Target, a YcfA family protein: MSEKMPVVSGKTLIRFLESIGYEVARQRGSHVRLVKSTMAGNHKITIPNHNPVAKGTLSDILSKVSLWCQIDKQHLAARLKEF

Starting binder, a nanobody (VHH): QVQLQESGGGLVQPGGSLRLSCAASGFTFSTYAMYWVRQAPEKGLEWVSTITARNGKTYYKDSVKGRFTVSRDNAKNTLYLQMNSLKPEDAAQYYCATDAGGGGRYMAYRGQGTQVTVSS

Co-folded model of the target and the binder:
Amino acid sequence: MSEKMPVVSGKTLIRFLESIGYEVARQRGSHVRLVKSTMAGNHKITIPNHNPVAKGTLSDILSKVSLWCQIDKQHLAARLKEF
Amino acid sequence: QVQLQESGGGLVQPGGSLRLSCAASGFTFSTYAMYWVRQAPEKGLEWVSTITARNGKTYYKDSVKGRFTVSRDNAKNTLYLQMNSLKPEDAAQYYCATDAGGGGRYMAYRGQGTQVTVSS
């Protein structure tokens, strides 16, 4: 489960999420707020801009993105690994 | 109603260029990220490129980086993909896609596509 998560920086994770439709809304210290807007509403997620992002934190973030964007979590992780 | 119509595909020789267009209507084009994806026979959909809504940041699959350029014209509600130095492995049906047609779903809507064929 967690051993499938790639080792990535917060910077790489942010760029990856932008590539699937998120945009940076603001940054507070080491935390970056991303927003993906739709006709039905907004999904907001905060990324700890650490290097690397802890694997548990990364897994939780990808679970939330998977649910909101309706993308398989393993597919997300695989794309992120190759990003 | 979200509508996307791709055009500009065709037959080119290796090393050639094509410019794809995607005409969009039925949503506020400037507020959504736009994507290019492609599908070769007997393969799944492959992400090619993204351009973000507000700041116009661009992202590319590694194999097309440096050869393809995504751009948008918000005044014309049109997305473009300039494809240079085309290779046989770039041959595919190309689709533009957007999140605008669904309740948060990634690439909730895509057009019917345009065929790119690369052969000598």
């Amino acid at each position: 489960m967690s051993e499938k998560m790639p080792v990535v920086s917060g910077k790489t994770l942010i760029r990856f999420l932008e590539s699937i439709g998120y945009e940076v809304a603001r940054q507070r210290g080491s935390h970056v707020r991303l927003v993906k807007s739709t006709m039905a509403g907004n999904h907001k997620i905060t990324i700890p801009n650490h290097n690397p992002v802890a694997k548990g934190t990364l897994s939780d973030i990808l679970s939330k993105v998977s649910l909101w964007c309706q993308i398989d979590k393993q597919h997300l992780a695989a794309r992120l690994k190759e990003f | 109603q979200v509508q996307l119509q791709e055009s500009g595909g065709g037959l080119v020789q290796p090393g050639g260029s094509l410019r794809l267009s995607c005409a969009a209507s039925g949503f506020t084009f400037s507020t959504y990220a736009m994507y290019w994806v492609r599908q070769a026979p007997e393969k799944g959909l492959e992400w090619v490129s993204t351009i973000t809504a507000r700041n116009g940041k661009t992202y590319y699959k590694d194999s097309v980086k440096g050869r393809f350029t995504v751009s948008r014209d918000n005044a014309k509600n049109t997305l473009y993909l300039q494809m240079n130095s085309l290779k046989p492995e770039d041959a595919a049906q190309y689709y533009c896609a957007t999140d605008a047609g669904g309740g948060g779903r990634y690439m909730a809507y895509r057009g019917q596509g345009t065929q790119v064929t690369v052969s000598s």

The site spans the target's helical stretch from Arg15 to Ile20, the turn and strand leading on to Val24, the segment from Lys36 to His43, and a patch around Cys69, Ile71 and Arg79. At the start, the binder's CDR2 lies against the first helix and Glu23 of the target, CDR1 reaches target Ile20 and Thr38, and CDR3 meets target Lys36 and the Cys69 patch. The nanobody is numbered sequentially along its chain.

All structures and binding changes here come from computational prediction, with nothing measured in a laboratory. Each step alters the best design so far, called the reference.

## Step 1: Gly101 in CDR3

Judged against the reference, p.Gly101Asp is predicted to improve binding. Glycine has no stable partner, whereas the aspartate's backbone hydrogen bonds to that of target Met39. Binder Gly102 gains backbone bonds to target Thr38 and Ala40, and binder Gly103 to target His43, although binder Ala53 loses its bond to target Glu23. Since the gains all use the binder's main chain, aspartate may help by favoring a suitable loop shape. The change is carried forward.

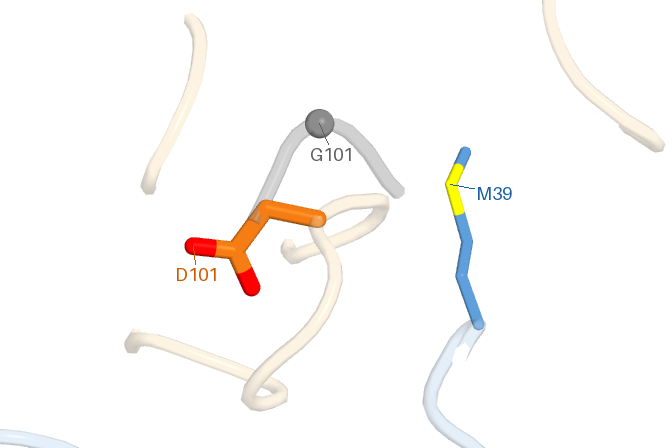
The p.Gly101Asp change beside target Met39, with the old residue gray, the new one orange and the target blue. Each close-up shows one of several predicted models, with close polar atoms joined by dashes; the text counts only contacts that most of the models share.

## Step 2: Lys57 in CDR2

The change p.Lys57Arg is expected to leave the binder holding the target about as tightly. Lysine rests against target Glu18 and forms a salt bridge with it. Arginine keeps only the salt bridge, while binder Asn55 gains a hydrogen bond to the same glutamate. Either positive side chain seems to suit this acidic partner, and the reference keeps lysine.

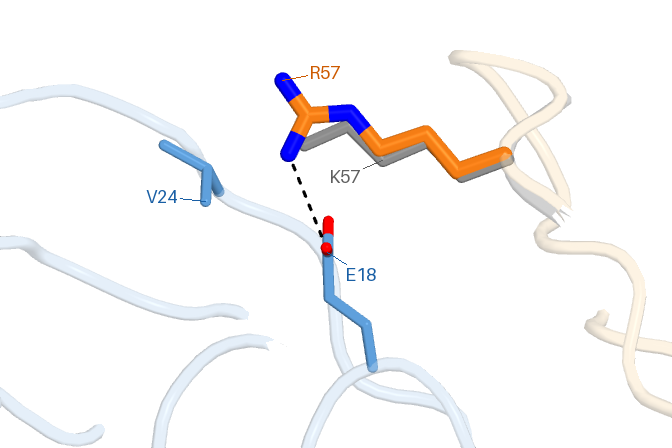
The p.Lys57Arg change with target Glu18 and Val24.

## Step 3: Tyr106 in CDR3

With p.Tyr106Phe, the binder is predicted to bind far more weakly than the reference. Phenylalanine still lies against target Ile20 and Ile71 and keeps the backbone bond to target Cys69. Lacking the hydroxyl, it loses the hydrogen bond to target Arg79, along with the packing there, and binder Lys57 eases away from target Glu18. The link to the arginine appears valuable, and tyrosine stays.

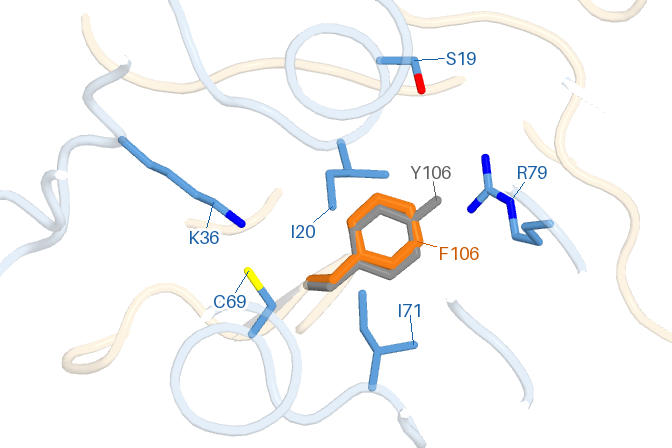
The p.Tyr106Phe change among target Ile20, Cys69, Ile71 and Arg79.

## Step 4: Asp101 in CDR3

Compared with the reference, p.Asp101Thr greatly diminishes predicted binding. Threonine only grazes target Met39, and the backbone bond is gone. Binder Ala53 regains its bond to target Glu23, but binder Tyr35 loses one to target Gly21, and CDR2 packs less against target Glu18. Threonine branches close to the backbone, which may disfavor the loop shape that aspartate allows. Aspartate stays.

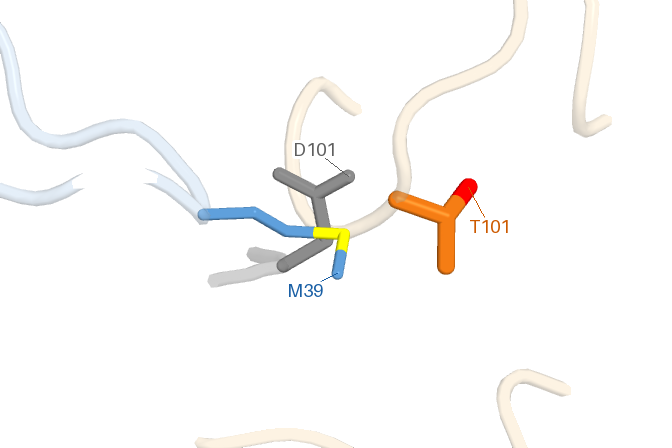
The p.Asp101Thr change beside target Met39.

## Step 5: Asn55 in CDR2

In the model, p.Asn55Gln leaves the binder gripping the target more tightly. Both amides sit against target Glu23 and bond to it through their own backbone. Glutamine adds a hydrogen bond to the backbone of target Val24, plausibly because its extra methylene brings that part of the strand within reach. Binder Arg54 gives up its packing against target Glu23. The change is carried forward.

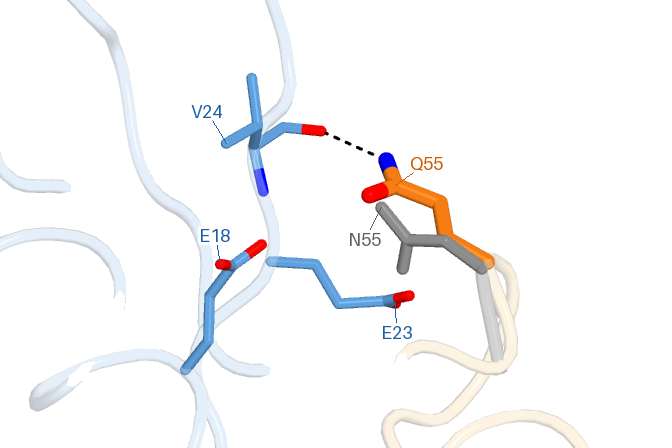
The p.Asn55Gln change with target Glu18, Glu23 and Val24.

## Step 6: Tyr59 in CDR2

This step evaluates p.Tyr59Trp, and the variant is predicted to bind much more weakly than the reference. Both rings cover target Arg15, Glu18 and Ser19, but only tyrosine hydrogen bonds to the glutamate. A larger aromatic surface apparently cannot replace that polar contact on this charged helix face. The change is dropped.

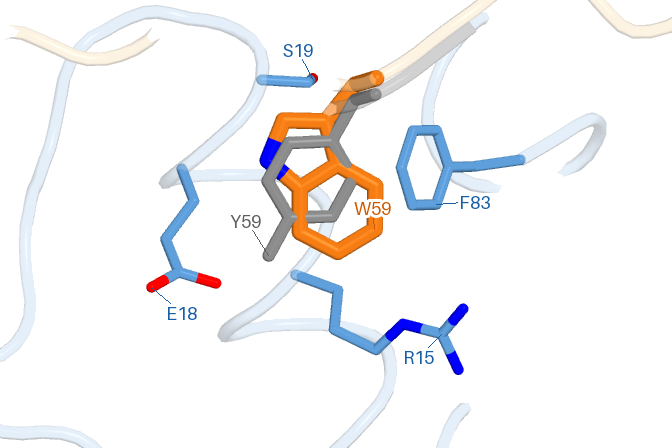
The p.Tyr59Trp change with target Arg15, Glu18, Ser19 and Phe83.

## Step 7: Tyr35 in CDR1

Against the reference, p.Tyr35Leu confers far poorer computed binding. Tyrosine touches target Ile20 and hydrogen bonds to the target backbone at Ile20 and Gly21. Leucine, shorter and nonpolar, merely brushes target Ser19. Binder Phe27 and Tyr32 gain packing around target Met39, but hydrogen bonds to that target loop are lost. The position seems to need tyrosine's reach and hydroxyl, and the reference is unchanged.

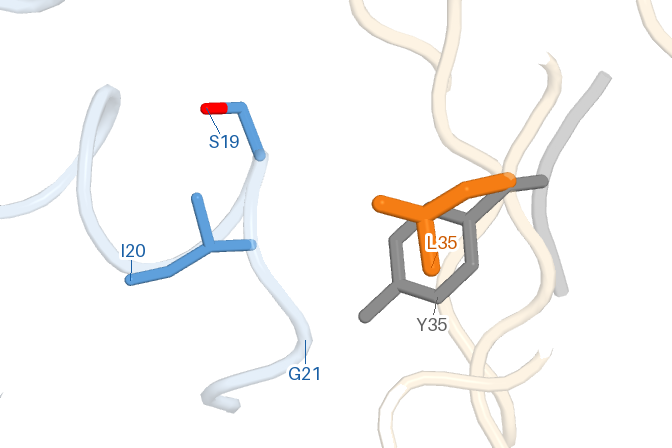
The p.Tyr35Leu change with target Ser19, Ile20 and Gly21.

## Step 8: Gly102 in CDR3

The change p.Gly102Glu is expected to leave the binder more tightly bound. Glutamate makes the same backbone hydrogen bonds to target Thr38 and Ala40 as glycine, so the contacts do not explain the gain. Replacing a flexible glycine might steady the loop, though that is conjecture. The change is carried forward.

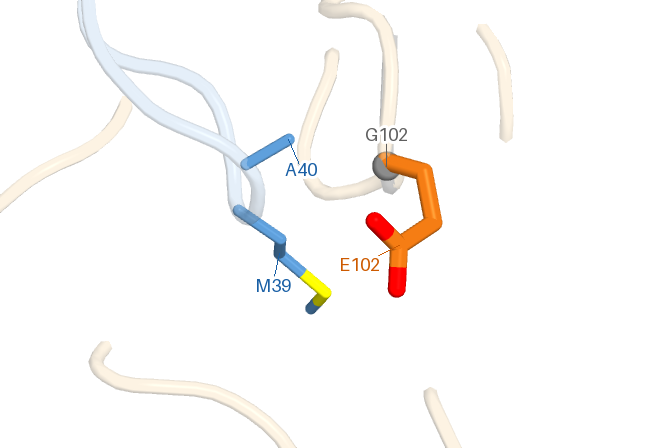
The p.Gly102Glu change beside target Met39 and Ala40.

## Step 9: Thr50 in CDR2

Carrying p.Thr50Glu, the binder is predicted to bind far more weakly than the reference. Threonine fits against target Ser19 and hydrogen bonds to its backbone. The variant cannot be placed reliably on the target, so its contacts are unknown. A longer side chain may simply not fit this close to the helix. Threonine stays.

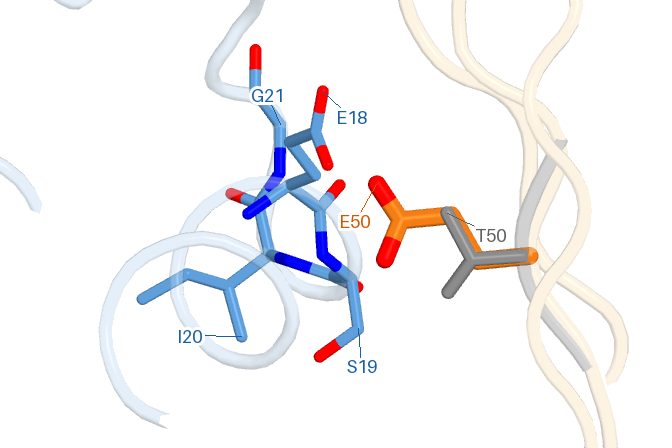
The p.Thr50Glu variant laid onto the reference's pose, near target Glu18, Ser19, Ile20 and Gly21.

## Step 10: Tyr59 in CDR2

Judged against the reference, p.Tyr59Arg diminishes predicted binding. Arginine covers the same helix residues and replaces the hydrogen bond to target Glu18 with a salt bridge. It also brings positive charge close to target Arg15, which may offset that attraction. Among other shifts, binder Tyr32 and Glu102 lose hydrogen bonds to target Met39 and Thr38, respectively. The change is not kept.

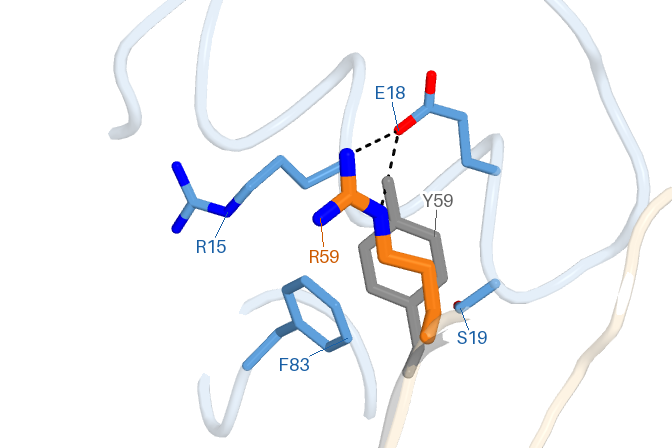
The p.Tyr59Arg change with target Arg15, Glu18, Ser19 and Phe83.

## Step 11: Tyr59 in CDR2

By prediction, p.Tyr59Gln leaves the binder holding the target less tightly. Glutamine retains the helix contacts and the hydrogen bond to target Glu18, so its immediate partners do not account for the loss. Farther off, binder Trp47 gains packing, while binder Tyr32 and Tyr35 lose bonds to target Met39 and Gly21. The rigid ring may help seat the wider interface, and tyrosine stays.

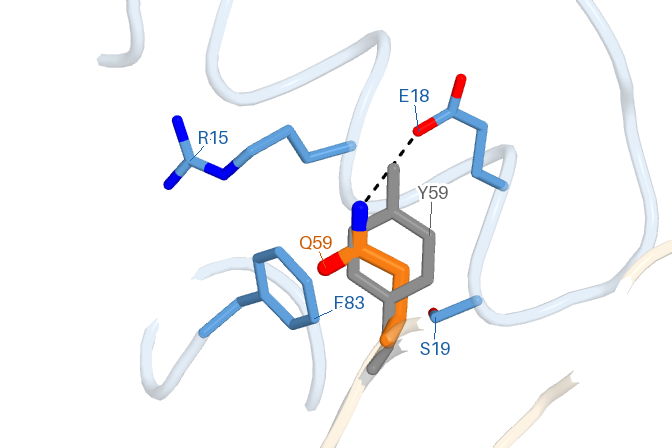
The p.Tyr59Gln change with target Arg15, Glu18, Ser19 and Phe83.

## Step 12: Thr50 in CDR2

This step evaluates p.Thr50Gln, whose modelled binding is far weaker than the reference's. Threonine's close fit with target Ser19 gives way to a complex too uncertain to interpret. Because neutral glutamine fares as glutamate does, charge alone is an unlikely cause; excess length or loss of the hydroxyl would fit both results. The change is dropped.

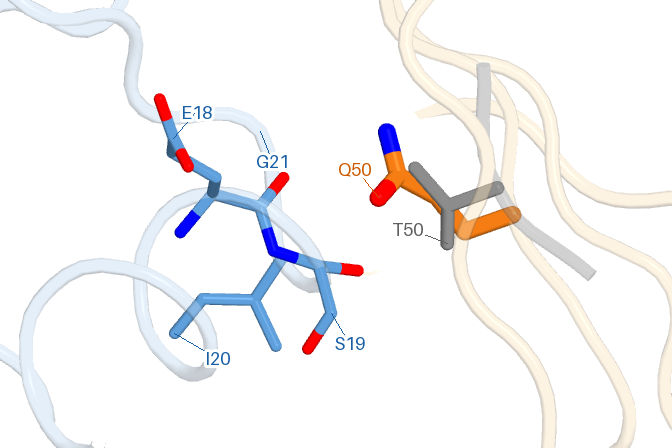
The p.Thr50Gln variant laid onto the reference's pose, near target Glu18, Ser19, Ile20 and Gly21.

## Step 13: Tyr32 in CDR1

Relative to the reference, p.Tyr32Ser is predicted to reduce binding. Tyrosine lies along target Ser37 and Thr38 and hydrogen bonds to the backbone of target Met39. Serine makes no lasting contact, presumably because its hydroxyl cannot reach that far. The main-chain bond to target Met39 also passes from binder Asp101 to binder Glu102. Tyrosine stays.

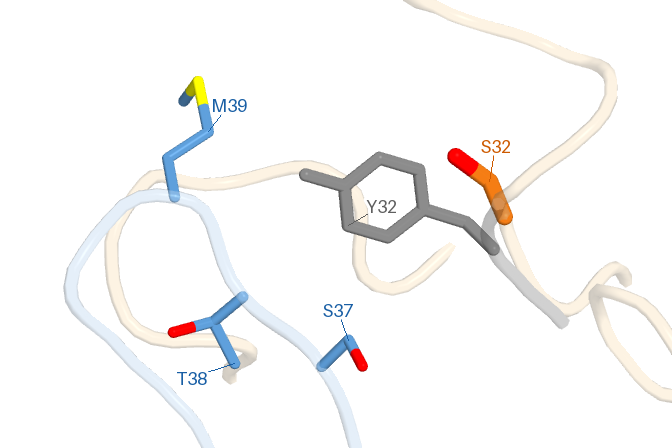
The p.Tyr32Ser change with target Ser37, Thr38 and Met39.

## Step 14: Tyr59 in CDR2

The change p.Tyr59Gly is expected to leave the binder far less tightly bound. Removing the side chain forfeits both the cover over target Arg15, Glu18 and Ser19 and the bond to the glutamate. New contacts from binder Trp47 to target Ser19 and Phe83 apparently do not compensate. The replacements that keep a polar link to target Glu18, arginine and glutamine, cost less than tryptophan and glycine, suggesting that this link matters. The reference is unchanged.

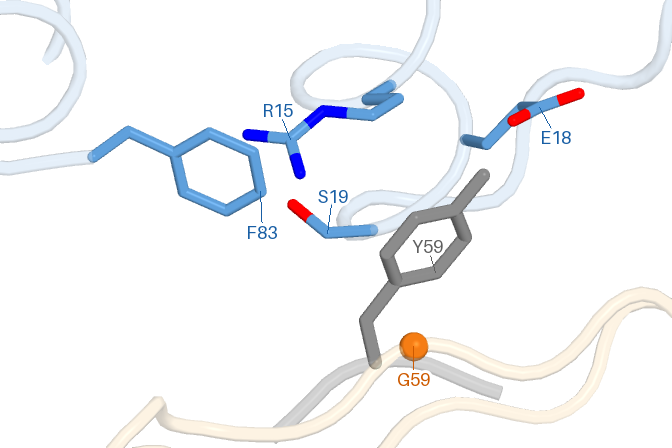
The p.Tyr59Gly change with target Arg15, Glu18, Ser19 and Phe83.

## Step 15: Arg105 in CDR3

With p.Arg105Phe, the binder is predicted to bind much more weakly than the reference. Arginine leans on target Gln70, whereas phenylalanine settles against target Ile20 and Ile71, and the binder shifts on the target. Binder Tyr32 loses its bond to target Met39, and binder Thr52 and Lys57 lose packing with target Glu18. The new hydrophobic contact may come at the expense of the overall fit. Arginine stays.

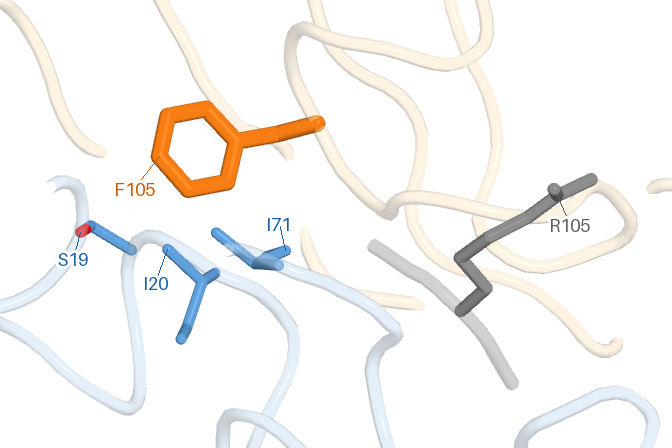
The p.Arg105Phe change with target Ser19, Ile20 and Ile71, the old binder laid onto the new pose.

## Step 16: Arg105 in CDR3

Set against the reference, p.Arg105Leu greatly diminishes computed binding. Leucine also leaves target Gln70 for target Ile20, and the same contacts of binder Tyr32, Thr52 and Lys57 disappear, despite new packing by binder Trp47 and Glu102. Both hydrophobic replacements seem drawn toward a patch that binder Tyr106 already serves. The change is not kept.

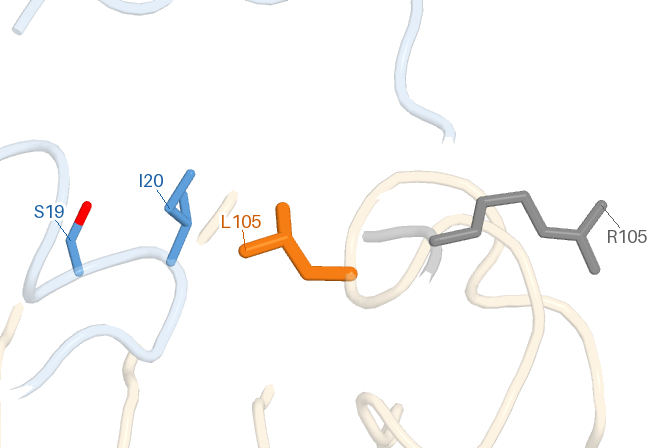
The p.Arg105Leu change with target Ser19 and Ile20, the old binder laid onto the new pose.

## Step 17: Tyr106 in CDR3

In the model, p.Tyr106Trp leaves the binder gripping the target less tightly. Tryptophan keeps the contacts with target Ile20 and Ile71 and the backbone bond to target Cys69, though it no longer packs against that cysteine. It touches target Arg79 without the hydrogen bond that tyrosine makes. That touch may be why the penalty is milder than with phenylalanine. Tyrosine stays.

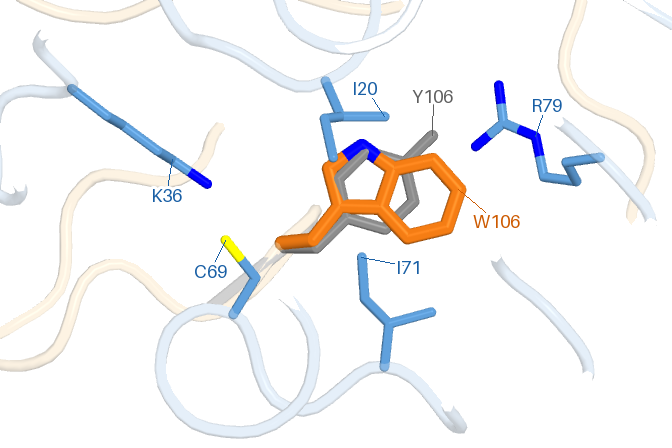
The p.Tyr106Trp change among target Ile20, Cys69, Ile71 and Arg79.

## Step 18: Ala100 in CDR3

This step evaluates p.Ala100Trp, and the variant is predicted to bind far more weakly than the reference. Alanine scarcely reaches target Met39, while tryptophan presses against it, as binder Glu102 now does too. However, binder Glu102 and Tyr35 lose hydrogen bonds to target Thr38 and Gly21, and binder Thr52 parts from target Glu18. The added bulk probably disturbs the surrounding fit. Alanine stays.

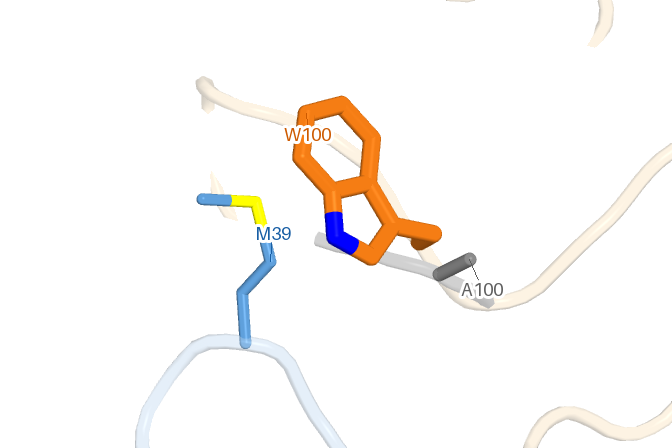
The p.Ala100Trp change beside target Met39.

## The resulting design and what the target favors

The best design combines p.Asn55Gln, p.Gly101Asp and p.Gly102Glu. It is predicted to bind far better than the starting nanobody, and its interface is modelled with confidence.

Final sequence: QVQLQESGGGLVQPGGSLRLSCAASGFTFSTYAMYWVRQAPEKGLEWVSTITARQGKTYYKDSVKGRFTVSRDNAKNTLYLQMNSLKPEDAAQYYCATDADEGGRYMAYRGQGTQVTVSS

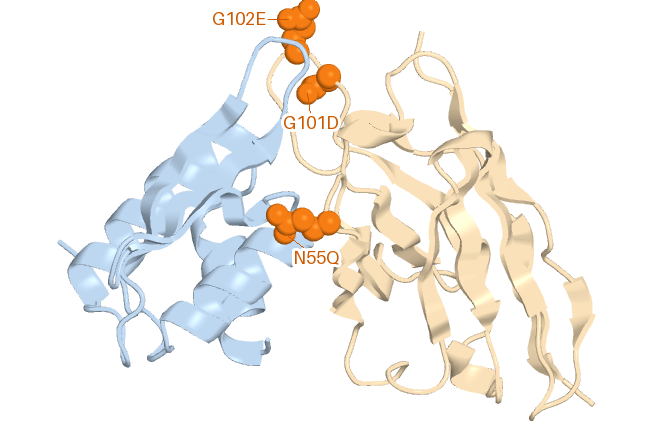
The whole final complex, with the target pale blue, the binder pale orange and the side chains that differ from the start as orange spheres.

The predictions favor a binder anchored by tyrosines, each combining packing with a hydrogen bond. Binder Tyr32 serves the target's Ser37 to Met39 stretch, binder Tyr35 the target backbone at Ile20 and Gly21, and binder Tyr59 the helix face around target Glu18. Binder Tyr106 joins the target's Ile20 and Ile71 patch to its Arg79. Every replacement tried at these positions lowers predicted binding, including other aromatics at 59 and 106.

In CDR2, they favor the small threonine at 50, a glutamine at 55 that reaches the backbone of target Val24, and either lysine or arginine at 57 opposite target Glu18. In CDR3, they favor aspartate at 101 and glutamate at 102 over glycine, although both bond through their backbone and no role for their charge is established. Binder Asp99 pairs with target Lys36 in both the starting and final designs, but its importance is untested.

The predictions argue against long side chains at binder position 50, tryptophan's bulk at 100, threonine at 101, hydrophobic replacements for the arginine at 105, and positive charge at 59 beside target Arg15. Above all, they favor preserving the hydrogen bonds spread across this site over trading them for extra hydrophobic contact.